The surface that the binder covers on this target, a GNAT family N-acetyltransferase, is a short stretch of helix and the loop leading into it. It offers a small hydrophobic patch of isoleucine, proline and leucine, together with several lysines, whose long nonpolar stems end in a positive charge.

Target sequence: MDTLNFDLLAPIKLPLAKKIYKSHYPAAKPKSDERIITAQVGSQLCALVRFRSIENCRLMTGMLVIPDYRLQGVGHKLMQHLVQQELAEQDFCFALAHLETFYCQHGFQTIDKDALPNALKQLFLRYIQGGKSLVAMQYVDPN

The binder is a 63-residue minibinder with three helices.

Starting sequence: SEERQRFKRRAYPYLLAFDDRFGGSEEGIDLYLELLEAVEKNTSTLEELERAFIAFKARKESQ

All structures here are computed rather than measured, and each effect on binding is a judgment drawn from how a structure prediction model rates the interface. Every candidate is made from, and compared with, the parent sequence, meaning the best design up to that point.

The first candidate is E26D+L33V, both in binder helix 2. Glu26 only grazes target Lys22, while Leu33 rests against target Pro15, Leu16 and Lys19. The pair is predicted to be deleterious, and the binder can no longer be placed with confidence. Valine may be too short to fill the leucine's space, but the two mutations cannot be judged separately.

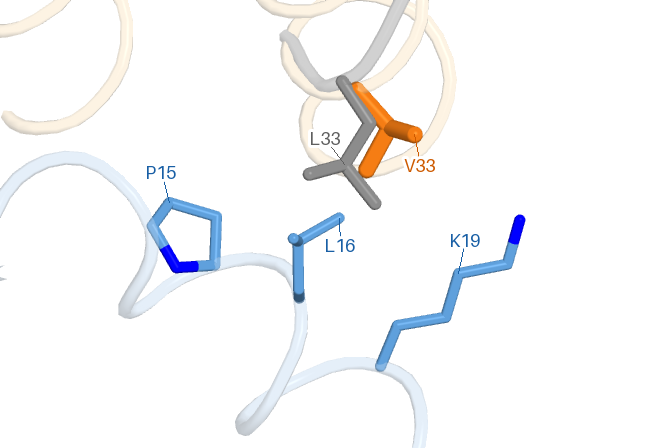
L33V, with the old side chain in gray, the new one in orange, and target Pro15, Leu16 and Lys19 in blue. Dashes in these pictures mark polar contacts in a single prediction; the discussion ignores those that don't recur across predictions.

D19L replaces an aspartate in binder helix 1 that forms a salt bridge with target Lys18. This mutation is predicted to be deleterious. No reliable pose emerges, plausibly because leucine, though similar in size, has no charge to offer the lysine.

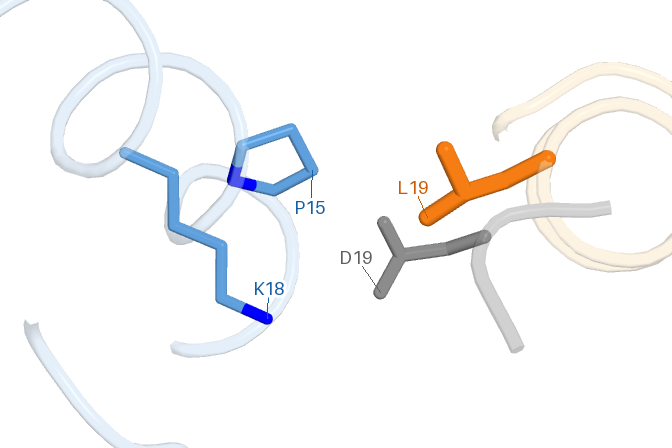
D19L beside target Pro15 and Lys18.

In Y12V+S25E, binder Tyr12 starts out against target Ile12, and Ser25, in a binder loop, just brushes target Lys22. The prediction is that the combination is deleterious, with the binding geometry left uncertain. A small valine may cover Ile12 less well than a ring does, although the glutamate could also contribute.

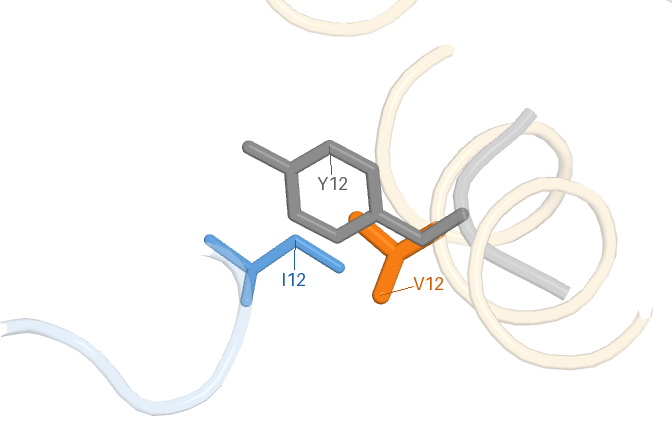
Y12V beside target Ile12.

Y12W alone exchanges that same tyrosine, the neighbor of target Ile12, for a larger aromatic residue. It is predicted to be deleterious, and the model settles on no dependable arrangement. Taken with the valine candidate, this suggests that shape matters here as well as hydrophobicity.

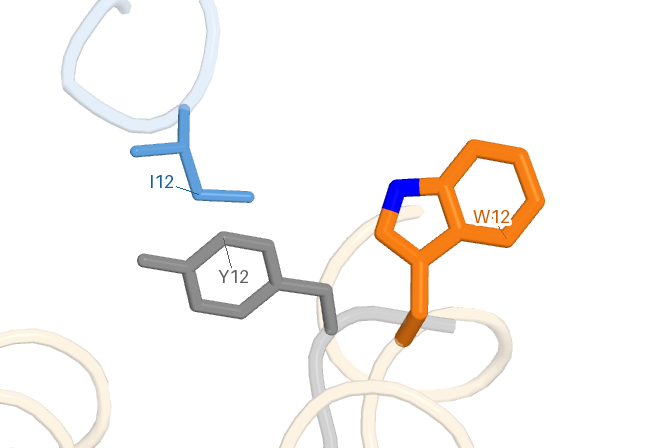
Y12W laid onto the parent's pose, with target Ile12.

G24D adds a side chain to a binder loop glycine that makes only glancing contact with target Lys22. The mutation is predicted to be strongly beneficial, and this candidate becomes the parent sequence. Asp24 now makes a backbone hydrogen bond to Lys22. Aspartate may restrict a flexible loop to a useful shape, and its negative charge should suit the lysine-rich surroundings.

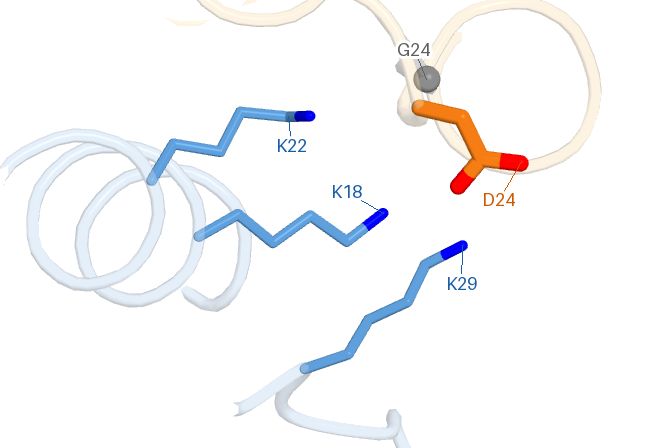
G24D with target Lys18, Lys22 and Lys29.

L33W puts tryptophan where the binder's leucine meets target Pro15, Leu16 and Lys19. A strongly deleterious effect is predicted, and the complex cannot be modelled with confidence. The bulky ring probably does not fit a space that leucine fills well.

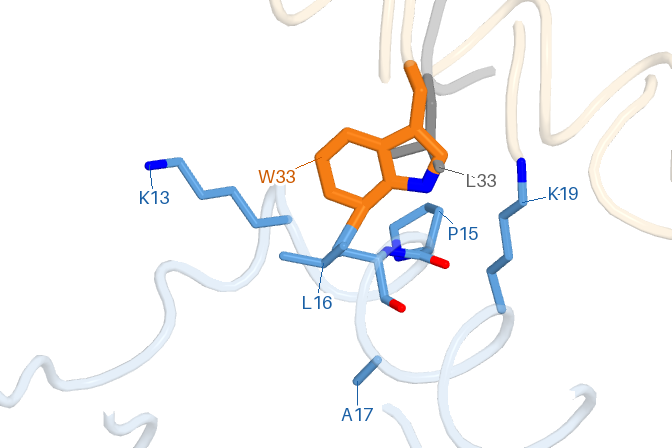
L33W with target Lys13, Pro15, Leu16, Ala17 and Lys19.

F53I+I54A alters two neighbors in binder helix 3, neither in steady contact with the target. Together they are predicted to be beneficial, and both are carried forward. The new residues make no steady contact either, so the interface does not explain the gain. A change in the binder's own packing is possible, and neither mutation can be credited alone.

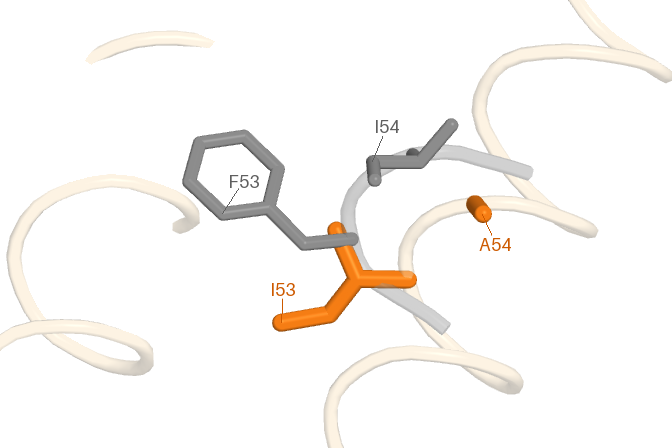
F53I+I54A, with no target residue near enough to draw.

D30Q+L36D changes two residues of binder helix 2: Asp30 forms a salt bridge with target Lys19, and Leu36 lies against target Ile12 and Lys13. This candidate is predicted to be strongly deleterious and has no trustworthy pose. Glutamine gives up a charge pair, while aspartate brings charge into a nonpolar contact, and either could be responsible.

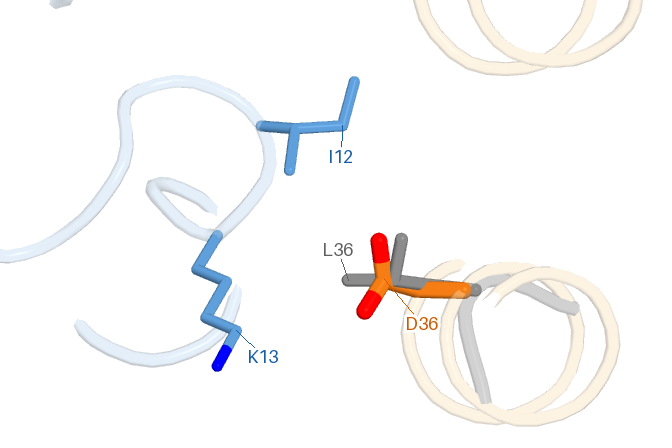
L36D laid onto the parent's pose, with target Ile12 and Lys13.

D19L now appears in the updated parent sequence, where binder Asp19 still pairs with target Lys18. Here it is predicted to be strongly deleterious, again leaving the binder's placement unresolved. The mutations gained in the meantime apparently cannot stand in for this salt bridge.

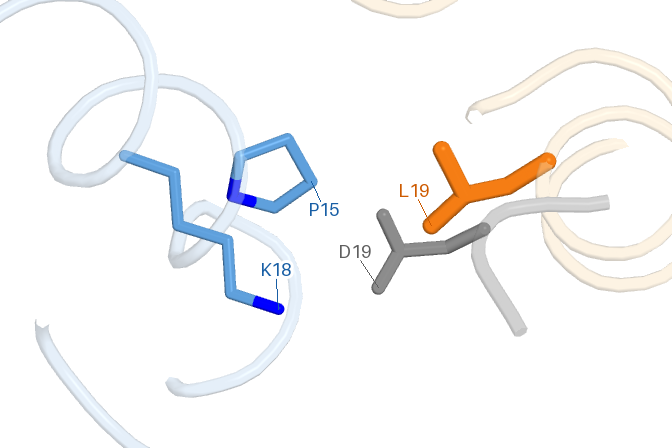
D19L in the updated parent sequence, with target Pro15 and Lys18.

Y32L replaces a tyrosine in binder helix 2 that hydrogen-bonds to the backbone of target Ile12 and leans on target Pro15. The change is predicted to be highly deleterious, and no convincing complex results. Leucine remains hydrophobic but lacks both the hydroxyl and the flat ring, a shape that often sits well against proline.

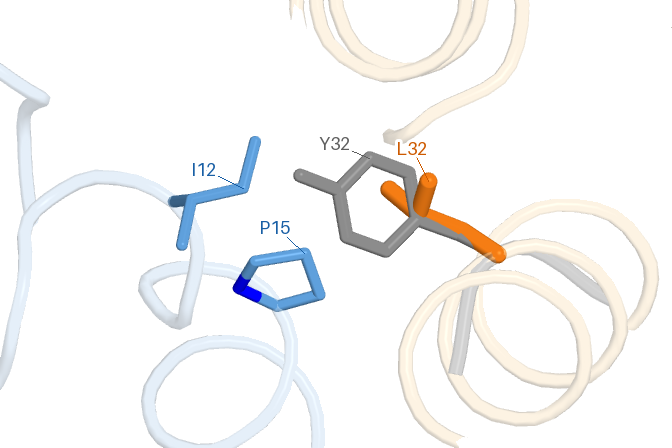
Y32L with target Ile12 and Pro15.

Y32T puts a small hydroxyl-bearing residue in place of the same tyrosine, with its contacts to target Ile12 and Pro15. Threonine, too, is predicted to be strongly deleterious, with an uncertain pose. Its hydroxyl lies close to the binder backbone, so it probably cannot reach as far as one held at the tip of a ring.

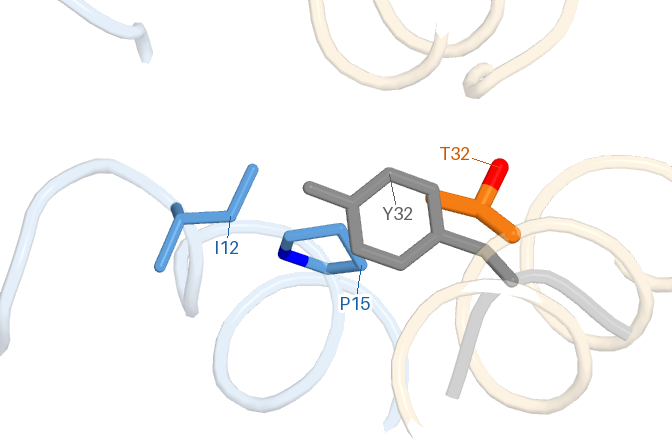
Y32T with target Ile12 and Pro15.

I29E concerns an isoleucine in binder helix 2 that, in the current parent sequence, nestles among target Pro15, Lys18, Lys19 and Lys22. The predicted effect is strongly deleterious, and no reliable binding mode is found. An acid might seem a natural partner for lysines, but this position probably meets their nonpolar stems, where a hydrophobic side chain serves better.

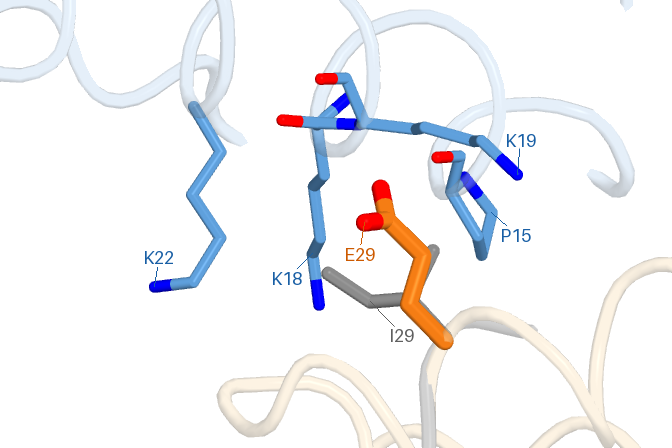
I29E laid onto the parent's pose, with target Pro15, Lys18, Lys19 and Lys22.

S44I changes a binder loop serine that has no lasting contact with the target. It is predicted to be beneficial and joins the parent sequence. Ile44 has no lasting contact either, so the contacts offer no explanation, and the effect may be indirect.

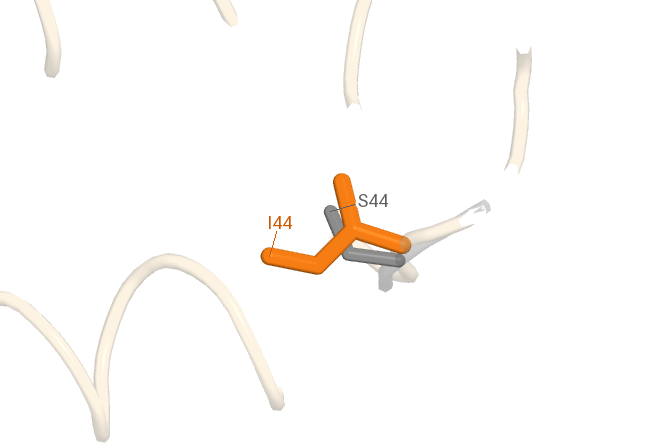
S44I, with no target residue near enough to draw.

D24E+I29E lengthens binder Asp24, which has the backbone hydrogen bond to target Lys22, and replaces binder Ile29 amid target Pro15, Lys18, Lys19 and Lys22. The pair is predicted to be strongly deleterious, and its position on the target is unclear. Since I29E alone has a similar outcome, little can be inferred about glutamate at position 24.

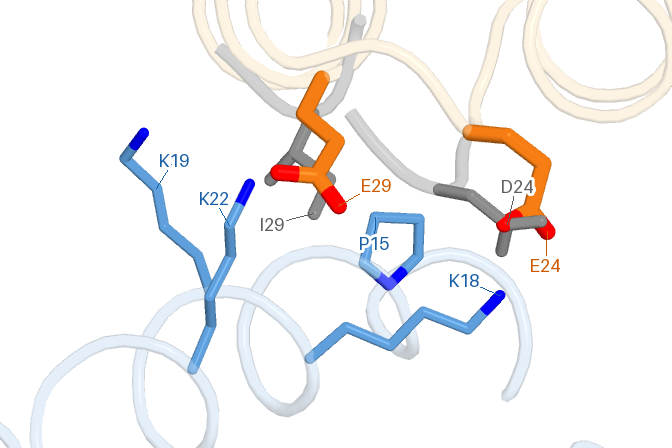
D24E+I29E with target Pro15, Lys18, Lys19 and Lys22.

D19Y swaps the binder's salt-bridge partner for target Lys18 for a tyrosine. This is predicted to be highly deleterious, without a dependable pose. Leucine and tyrosine differ in shape and polarity, but both lack a negative charge, which points to charge as the likely requirement.

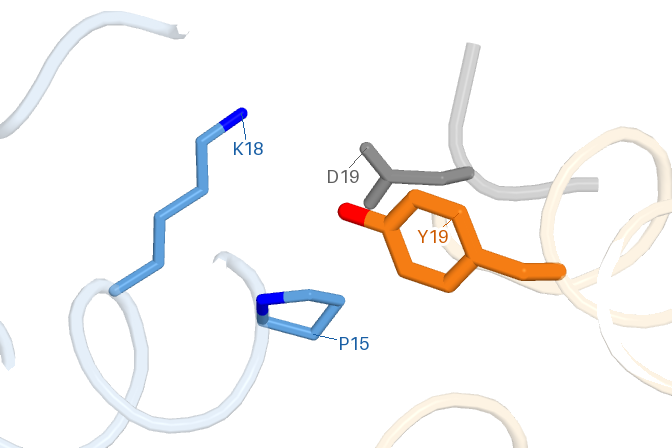
D19Y with target Pro15 and Lys18.

L16P places proline in binder helix 1, at a leucine that touches target Ile12. The mutation is predicted to be strongly deleterious. Pro16 still touches Ile12, but a backbone hydrogen bond between binder Gly23 and target Lys18 is lost. Proline cannot donate a helical hydrogen bond, so it may distort the helix and shift the loop that follows.

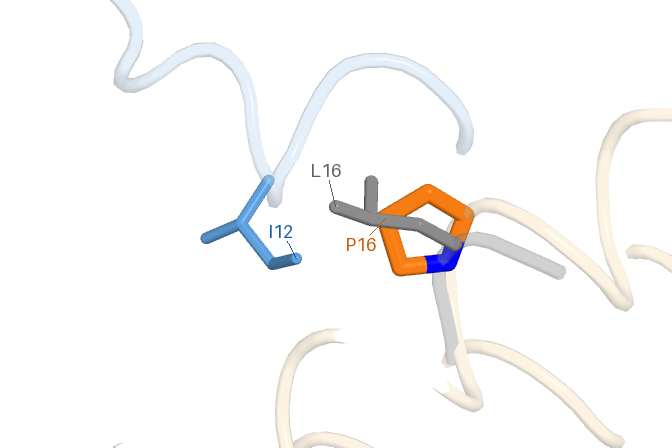
L16P beside target Ile12.

A38R introduces a long, charged side chain at an alanine in binder helix 2 that makes no consistent target contact. It is predicted to be neutral, and the parent sequence stays as it is. Arg38 also has no consistent partner on the target, which may be why it is tolerated.

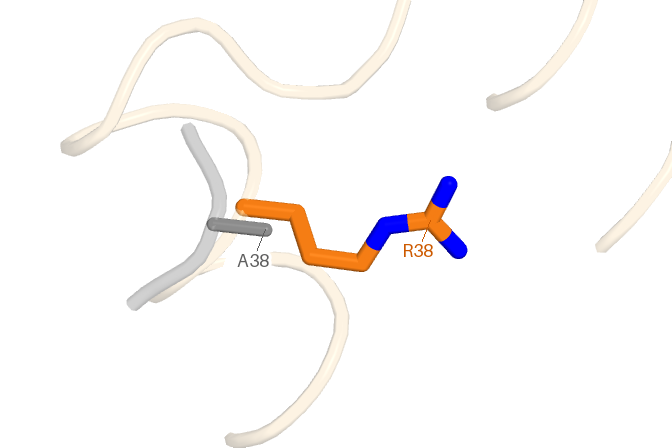
A38R, with no target residue near enough to draw.

The best design overall carries G24D+S44I+F53I+I54A. It is predicted to bind far better than the starting sequence, and its interface is modelled with confidence.

Final sequence: SEERQRFKRRAYPYLLAFDDRFGDSEEGIDLYLELLEAVEKNTITLEELERAIAAFKARKESQ

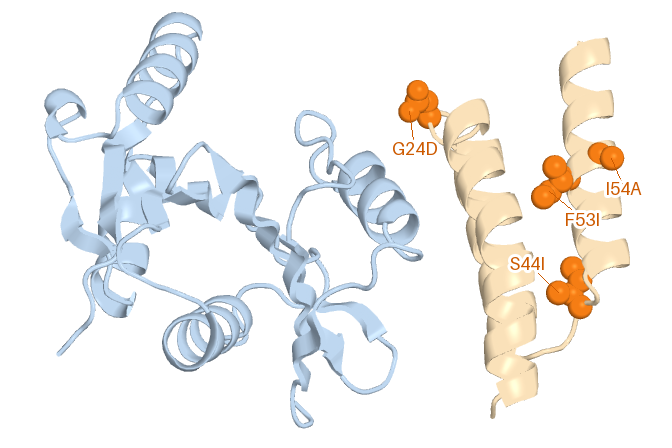
The whole final complex, with the target in pale blue, the binder in pale orange, and the side chains that differ from the start as orange spheres.

Against this target, the predictions favor a hydrophobic face on binder helix 2, bordered by acidic residues. Ile29 and Leu33 supply medium-sized aliphatic side chains over target Pro15 and the nearby lysines, and Tyr32 supplies both a ring for that proline and a hydrogen bond to the target backbone. Binder Tyr12, Leu16 and Leu36 gather around target Ile12. At the border, the predictions favor aspartate at binder position 19, paired with target Lys18, and at position 24, where the loop hydrogen-bonds to target Lys22. Binder Asp30 pairs with target Lys19, although its contribution is not separated from that of Leu36. Away from the interface, binder Ile44 and the Ile53 and Ala54 pair are favored for reasons the contacts do not reveal.

The changes to avoid, by these predictions, are removing the charge at binder position 19, putting an acid at 29, shrinking the tyrosine at 32, placing tryptophan at 12 or 33, and introducing proline at 16. Valine at 12 or 33, glutamine at 30 and aspartate at 36 are also suspect, though each appears only alongside another mutation.